The binder, an antibody Fv, covered a largely helical face of the PNT domain of ETS homologous factor from Pan paniscus, where exposed aromatic side chains lay among polar and charged ones.

Target sequence: STCNVSSGFFGGQWHEIHPQYWTKYQVWEWLQHLLDTNQLDASCIPFQEFDINGEHLCSMSLQEFTRAAGTAGQLLYSNLQHLKWNG

Starting heavy chain (HC) and light chain (LC) variable domains: VH: EVQLVQSGAEVKKPGESLKISCKGSGYTSILDIIGWVRQMPGKGLEWMGDIFVYISKTTYSEKFKVQVTISADKSISTAYLQWSSLKASDTAMYYCARLALSIDGQSVPVFAYWGQGTLVTVSS VL: DIVMTQTPLSLSVTPGQPASISCRSSQSLLYPNGDNYLHWYLQKPGQSPQLLIYKASNRASGVPDRFSGSGSGTDFTLKISRVEAEDVGVYYCSQHNESSATFGQGTKVEIK

Backbone model:
Amino acid sequence: STCNVSSGFFGGQWHEIHPQYWTKYQVWEWLQHLLDTNQLDASCIPFQEFDINGEHLCSMSLQEFTRAAGTAGQLLYSNLQHLKWNG
Amino acid sequence: EVQLVQSGAEVKKPGESLKISCKGSGYTSILDIIGWVRQMPGKGLEWMGDIFVYISKTTYSEKFKVQVTISADKSISTAYLQWSSLKASDTAMYYCARLALSIDGQSVPVFAYWGQGTLVTVSS
Amino acid sequence: DIVMTQTPLSLSVTPGQPASISCRSSQSLLYPNGDNYLHWYLQKPGQSPQLLIYKASNRASGVPDRFSGSGSGTDFTLKISRVEAEDVGVYYCSQHNESSATFGQGTKVEIK
Repeated sequence: STCNVSSGFFGGQWHEIHPQYWTKYQVWEWLQHLLDTNQLDASCIPFQEFDINGEHLCSMSLQEFTRAAGTAGQLLYSNLQHLKWNG
Repeated sequence: EVQLVQSGAEVKKPGESLKISCKGSGYTSILDIIGWVRQMPGKGLEWMGDIFVYISKTTYSEKFKVQVTISADKSISTAYLQWSSLKASDTAMYYCARLALSIDGQSVPVFAYWGQGTLVTVSS
Repeated sequence: DIVMTQTPLSLSVTPGQPASISCRSSQSLLYPNGDNYLHWYLQKPGQSPQLLIYKASNRASGVPDRFSGSGSGTDFTLKISRVEAEDVGVYYCSQHNESSATFGQGTKVEIK
């Protein structure tokens, strides 16, 4: 597969940790990273819907992501699945 | 550089209201989380609560959640601590601090940056 | 809330001698990622607190190497290998989890 070129910050330790072990703060760092790398306005991802840790995040279905994040739900879900299986 | 500048010292009487401020600068991330910490005269540090400024989401210490209101105005990067009715026991130094979520590439929620403090004196 | 207990609460040290401060938490601060989310702050007289050590053993920027932290789980130690006059102040251990933050009672370090 093609190596994804990241133009965002290196971020903290979260990208080296399986998402199920993320704290809610690492979940928020992940969300910020997705905004940056997809050049999205901050309003595209509703941070208030993600006051949850990684264990909870990893249990969410695509439908739950869509309900929580609207049009950004697919982006979040797809990226999370990639991290769950690559890490 | 990250800076937190707090509003000036206050001298108040019991029953009066008060709102003190903490203005942040030197950072551009929407991950702007500000905590408030109380230090009573001669005593240690007590966490009062945090606010995620961008969404105005507050987490309160159980001890303080009915005593104060924490709020923010993201357009000016400012967090507030507010009392509707001050008591003499509210006499203390109040610090704001920014919760760093990453230091030196390591994920860590830690108060890395602190304001200068606001002394609140409540006397009858 | 997680209770943080420091010992001693006061410490009088001859200049140039070592100092050691203990911090015990009521719950483990060891996270599944292997890190201990225990931090140390120093509040010098008349000043705001400042971060000294984060994640048990990492010195914050500008902190001299005579300061070191160790420990895991519920028991942590801050050591000053050679106490200097500028080290006078109150040292606090602290944790900030996803629900709350707590500080130890503080350990006042003085030069005798």

Target Y25, W28 and F47 formed a hydrophobic patch under the HC loops, bordered by target E29, Q32 and D51. The LC loops covered target I17, Y21, T23 and K24. Numbering is sequential along each chain and follows no antibody scheme.

All structures and binding outcomes here were predicted by computer, and none was measured. Each round was compared with the parent sequence, meaning the best design up to that point.

## Round 1: HC I30V + L31Y

In CDR-H1, HC I30 lay against target Q32, A42 and F47, and HC L31 against target W28, E29, Q32 and F47. In the model, I30V + L31Y appeared to leave the binder far worse at binding the target. No reliable placement of the binder emerged. Tyrosine may have been too bulky for the leucine site, although the two substitutions were not separated.

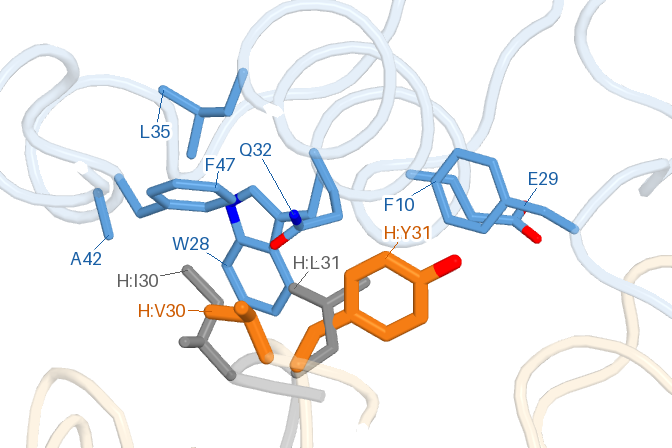
HC I30V + L31Y beside target W28, E29, Q32 and F47, with old side chains in gray, new ones in orange and target residues in blue. Here and below, any dashes link polar atoms that lie close in one sampled model; only those that persist from model to model count as bonds in the text.

## Round 2: HC F52N + I55M

In CDR-H2, HC F52 rested on target W28 and F47, and HC I55 on target F47 and Q48. Swapping in F52N + I55M was predicted to make a weaker binder. The asparagine touched only target W28, while the methionine reached target W28 and F47. CDR-H1 gained hydrogen bonds to target Q32, but HC K57 lost its salt bridge to target D51. Methionine probably could not make up for the missing aromatic ring.

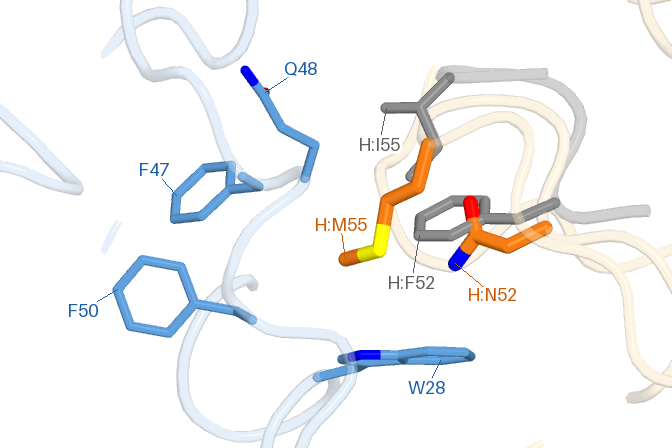
HC F52N + I55M with target W28, F47 and Q48.

## Round 3: HC F52L + Y54K

This pair replaced HC F52, the ring covering target W28 and F47, and HC Y54, which met target A42. For predicted binding, F52L + Y54K was highly detrimental. The complex was too uncertain for contacts to be read. Leucine keeps hydrophobicity but lacks a flat face, and lysine adds charge, so either could have suited the aromatic patch poorly.

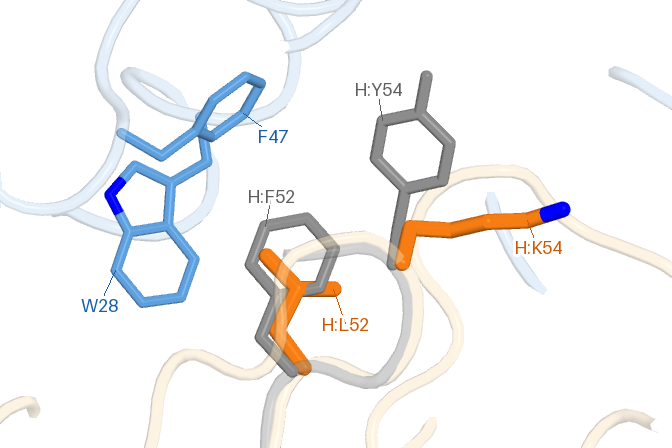
HC F52L + Y54K near target W28 and F47, with the old binder superimposed on the new pose.

## Round 4: HC S102R

HC S102, in CDR-H3, only grazed target E29. With S102R engineered in, the target was expected to find the binder a tighter partner. The arginine formed a salt bridge with target E29, and LC H96 settled against target Y25, although HC I30 left target A42. A long, positive side chain probably made use of a carboxylate that serine could hardly reach. S102R entered the parent sequence.

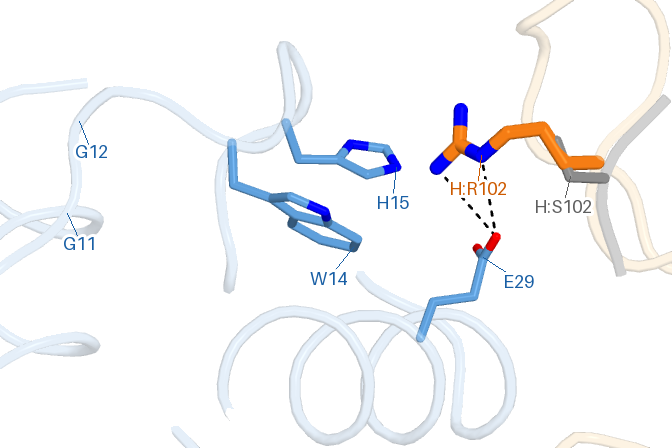
HC S102R with target W14, H15 and E29.

## Round 5: HC I55W

HC I55 sat against target F47 and Q48. In the model, I55W appeared to make the binder much worse at binding. Tryptophan kept both contacts and added target I45 and P46. However, HC L31 lost target E29, LC H96 lost target Y25, and HC S107 lost its hydrogen bond to target Q26. The large ring may have shifted the binder, gaining local contact at the expense of the overall fit.

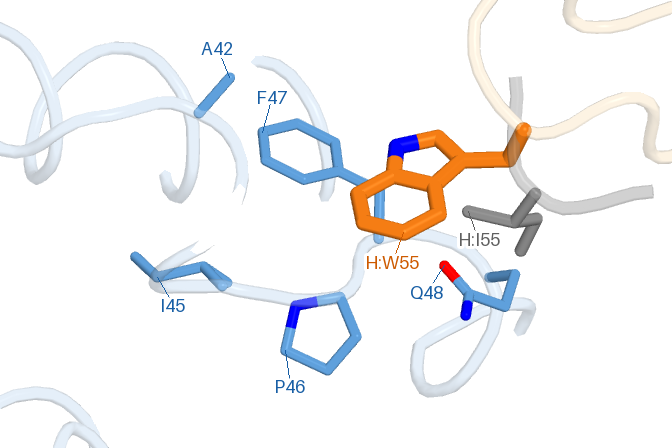
HC I55W with target I45, P46, F47 and Q48.

## Round 6: HC Y54E + LC A60L

HC Y54 now brushed target A42, S43 and F47, while LC A60 had no lasting contact. Swapping in Y54E + A60L gave a weaker predicted binder. The glutamate skimmed only target A42, and the leucine stayed off the target. Hydrogen bonds from HC S107 to target E29 and from LC E98 to the target K24 backbone disappeared. Losing the ring was a plausible cause, though A60L could have contributed.

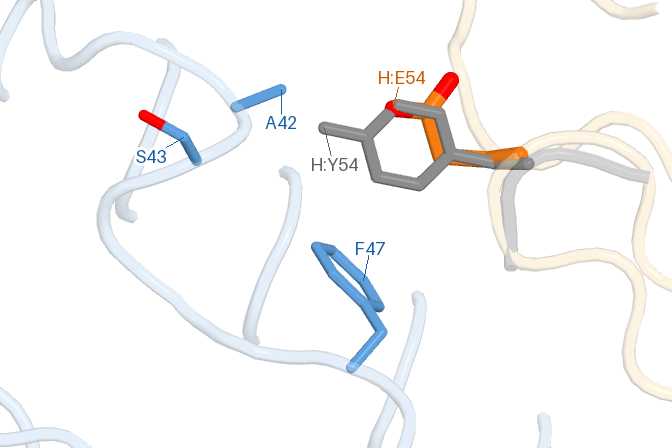
HC Y54E with target A42, S43 and F47.

## Round 7: HC F52V + LC N33F

HC F52 covered target W28 and F47, and LC N33, in CDR-L1, leaned on target I17. For computed binding, F52V + N33F was strongly detrimental, and no dependable bound structure resulted. Valine was probably too short to span the two target rings. Every replacement of HC F52 fared poorly, but each came with a second substitution.

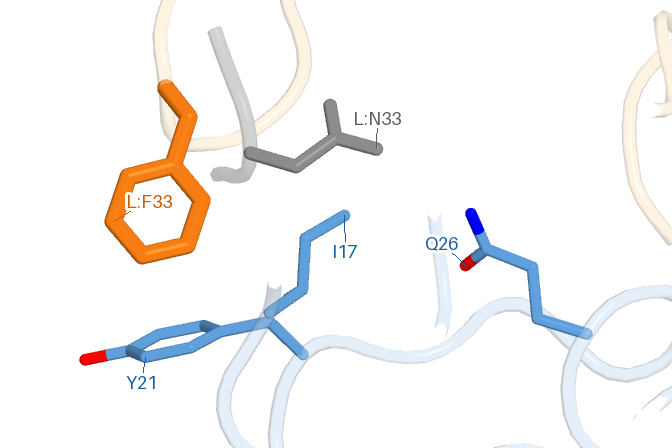
LC N33F with target I17, Y21 and Q26.

## Round 8: HC T28N

HC T28, in CDR-H1, made no persistent contact. With T28N built in, the target was predicted to find the binder an essentially unchanged partner. The asparagine also stayed clear of the target, as might be expected of a polar exchange outside the interface. New contacts elsewhere, with target A42 and H15, brought no evident benefit, and T28N was not kept.

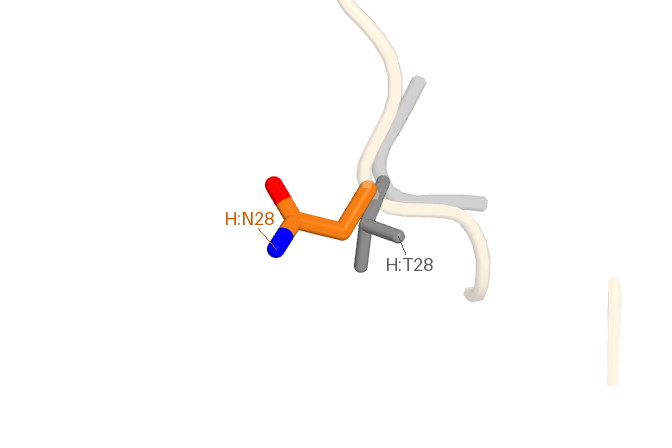
HC T28N, with no target residue near enough to be drawn.

## Round 9: HC Y54V

HC Y54, in light contact with target A42, S43 and F47, was now changed alone. In the model, Y54V appeared to leave the binder far worse at binding. Valine made no stable contact. HC I30 and R102 gained interactions, but HC S107 lost target Q26 and LC H96 lost target Y25. The tyrosine's faint contacts did not explain so large an effect, and it may also have supported the shape of CDR-H2.

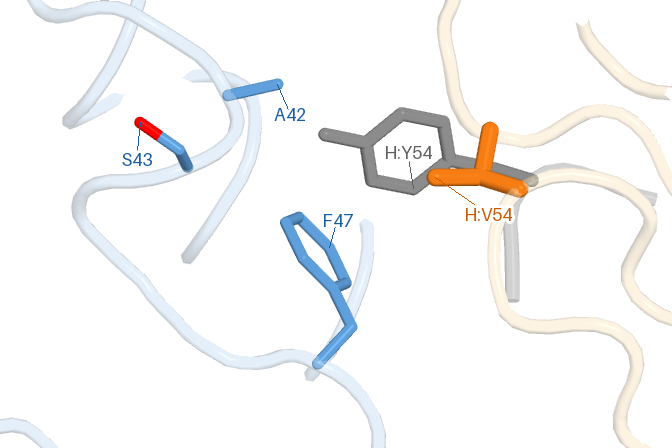
HC Y54V with target A42, S43 and F47.

## Round 10: HC L31R + LC Y37N

HC L31 nestled among target W28, E29, Q32 and F47, while LC Y37 just reached target Q26. Swapping in L31R + Y37N was expected to produce a much weaker binder, and the model could not place it with confidence. Although target E29 was nearby, a long, charged side chain probably fitted this partly hydrophobic site badly. The share due to Y37N remained unknown.

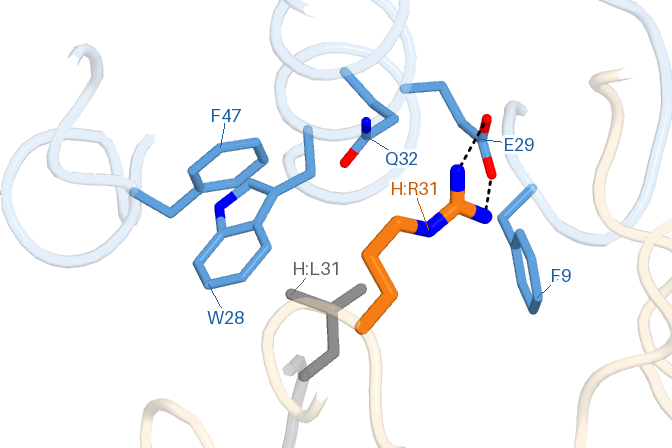
HC L31R with target W28, E29, Q32 and F47.

## Round 11: HC L31Y + LC E98H

HC L31 contacted target W28, E29, Q32 and F47. LC E98, in CDR-L3, lay against target T23 and K24 and shared backbone-mediated hydrogen bonds with the latter. For modelled binding, L31Y + E98H was severely detrimental, leaving no trustworthy arrangement to inspect. L31Y was common to this round and the first, which cast suspicion on it, but removing an acid beside a target lysine could also have hurt.

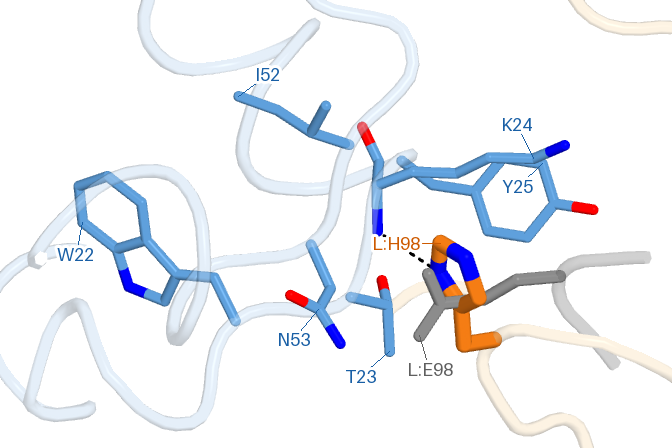
LC E98H with target T23, K24, Y25 and N53.

## Round 12: HC I33T

HC I33, in CDR-H1, bridged target Y25 and W28. With I33T introduced, the target was predicted to find the binder a far looser partner. No convincing binding geometry was found. Threonine is branched like isoleucine but smaller and polar, so this lone substitution suggested that the two target rings needed a nonpolar neighbour.

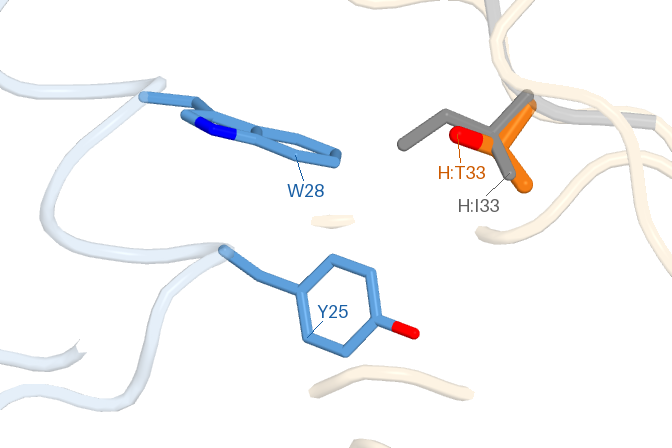
HC I33T with target Y25 and W28.

## Round 13: HC K57S + A112L

HC K57, in CDR-H2, formed a salt bridge with target D51, while HC A112, in CDR-H3, had no regular contact. In the model, K57S + A112L appeared to leave the binder better at binding. The serine hydrogen-bonded to target D51, HC Y54 rested more firmly on target F47, and the leucine remained off the target. Serine may have engaged the acid with less loss of flexibility, or leucine may have steadied its loop. Both joined the parent sequence.

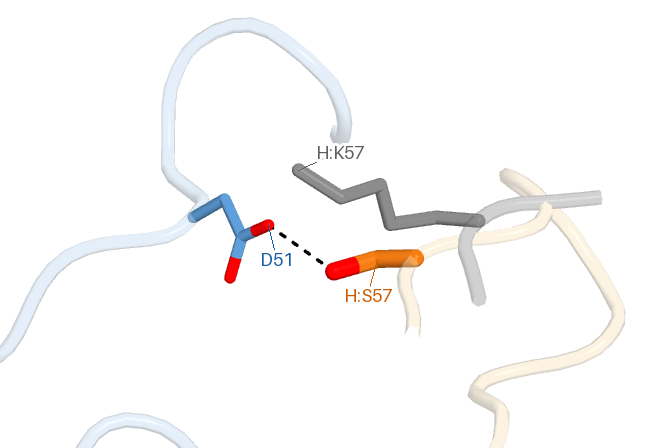
HC K57S with target D51.

## Round 14: LC N33D

LC N33 rested against target I17. Swapping in N33D was computed to make a weaker binder. The aspartate only skirted target Q13 and I17. Despite some gains nearby, HC R102 lost its packing against target E29, and HC S107 lost hydrogen bonds to target E16 and Q26. Since aspartate and asparagine are similar in shape, the new charge was the likely cause.

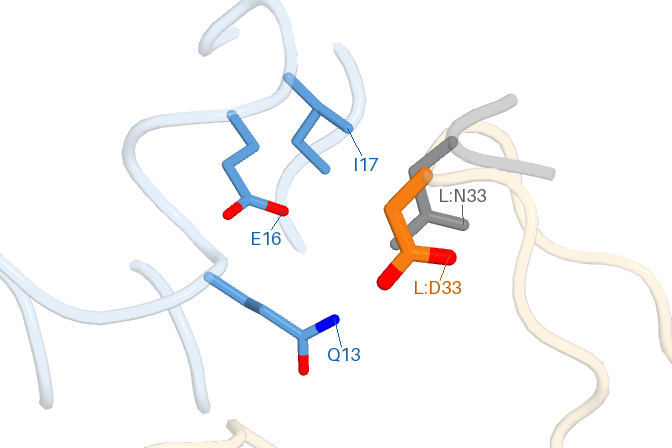
LC N33D with target Q13, E16 and I17.

## Round 15: LC S99D + A101S

Neither LC S99 nor LC A101, both in CDR-L3, touched the target consistently. For predicted binding, S99D + A101S was slightly beneficial. The new residues made no steady contact either, while HC I33 lost target Y25 and HC S107 lost a backbone hydrogen bond to target E16. These changes did not account for the small gain. Both substitutions were carried into the parent sequence.

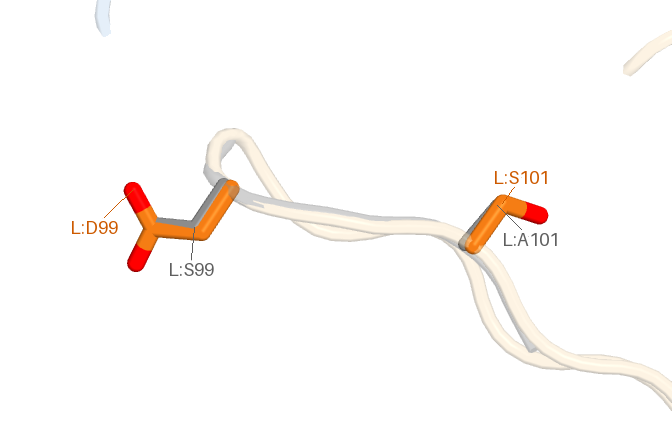
LC S99D + A101S, with no target residue close enough to be shown.

## Round 16: HC D104N + LC N33D

HC D104, in CDR-H3, had no sustained contact, and LC N33 still met target I17. With D104N + N33D engineered in, the target was expected to find the binder about as tight a partner as before. The new asparagine stayed off the target, and the new aspartate again only grazed target I17. Removing one negative charge may have offset adding another, though the parent sequence had also changed since round 14. The pair was not kept.

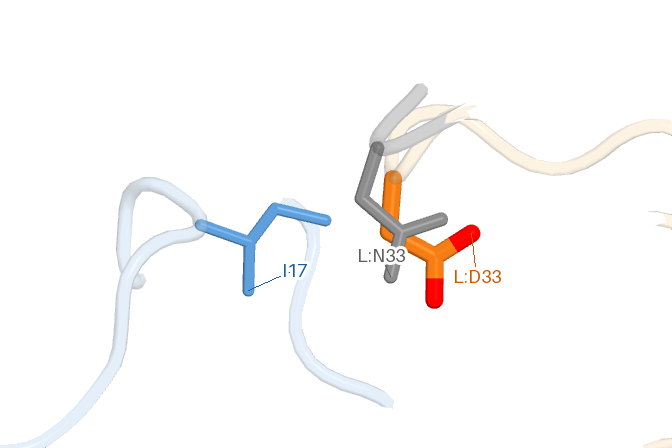
LC N33D with target I17.

## Round 17: HC L31V + P109W

HC L31 lay against target W28, E29 and Q32, and HC P109, in CDR-H3, against target Y25. In the model, L31V + P109W appeared to leave the binder worse at binding. Valine retained only target W28, whereas tryptophan spread across target T23, Y25 and Q26. The shorter valine probably underfilled its site, but losing proline's rigidity could also have mattered.

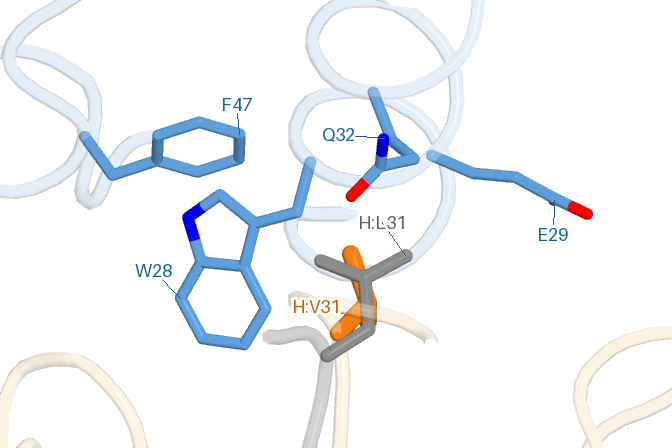
HC L31V with target W28, E29, Q32 and F47.

## Round 18: LC Y31Q + E98M

LC Y31 lay on target I17 and T23 and hydrogen-bonded to the target Y21 backbone. LC E98 touched target T23 and K24, with hydrogen bonds to target K24 and N53. Swapping in Y31Q + E98M was predicted to give a far weaker binder. Glutamine lost steady contact, and methionine lay against target T23, K24 and Y25 without those hydrogen bonds. Added contact with target Y25 apparently could not replace the lost ring and polar links.

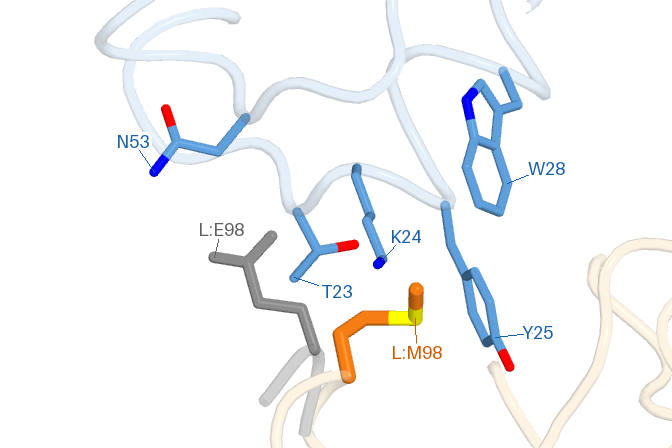
LC E98M with target T23, K24, Y25 and N53.

## The final design

The best design came from round 15 and carried HC K57S + S102R + A112L and LC S99D + A101S. Its predicted binding was far better than that of the starting design, and its interface was modelled with confidence.

Final sequence: VH: EVQLVQSGAEVKKPGESLKISCKGSGYTSILDIIGWVRQMPGKGLEWMGDIFVYISSTTYSEKFKVQVTISADKSISTAYLQWSSLKASDTAMYYCARLALRIDGQSVPVFLYWGQGTLVTVSS VL: DIVMTQTPLSLSVTPGQPASISCRSSQSLLYPNGDNYLHWYLQKPGQSPQLLIYKASNRASGVPDRFSGSGSGTDFTLKISRVEAEDVGVYYCSQHNEDSSTFGQGTKVEIK

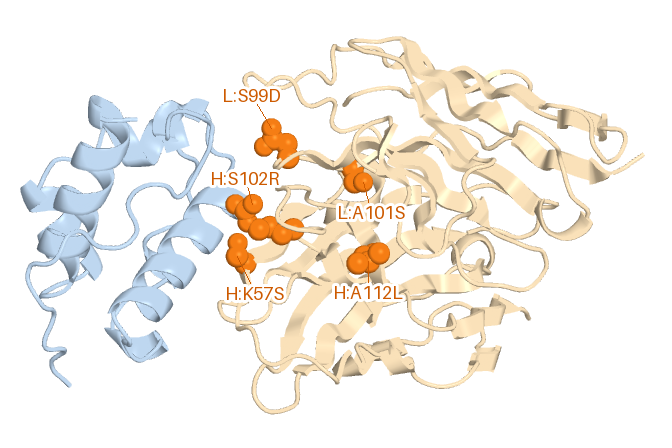
The whole final complex, with the target in pale blue, the binder in pale orange and side chains that differ from the start as orange spheres.

## What this target wanted

The predictions favored closely fitted hydrophobic cover over target Y25, W28 and F47. HC L31, I33 and F52 covered target W28, HC I30, F52, Y54 and I55 surrounded target F47, and HC L99, L101 and P109 joined LC H96 on target Y25. Single substitutions supported keeping isoleucine at HC 33 and 55 and tyrosine at HC 54. The case for leucine at HC 31 and phenylalanine at HC 52 was consistent but rested on pairs.

Around that core, the predictions favored matched polar partners. The clearest gain was arginine at HC 102, facing target E29. Serine at HC 57 sufficed for target D51, although its benefit could not be separated from that of HC A112L. The best design also kept LC Y31 and a neutral LC N33 beside target I17, and LC E98 hydrogen-bonded to target K24 and N53.

The predictions argued against shrinking the core side chains, making them polar or charged, or enlarging them simply to touch more of the target. They favored preserving that core and improving the polar contacts at its edge.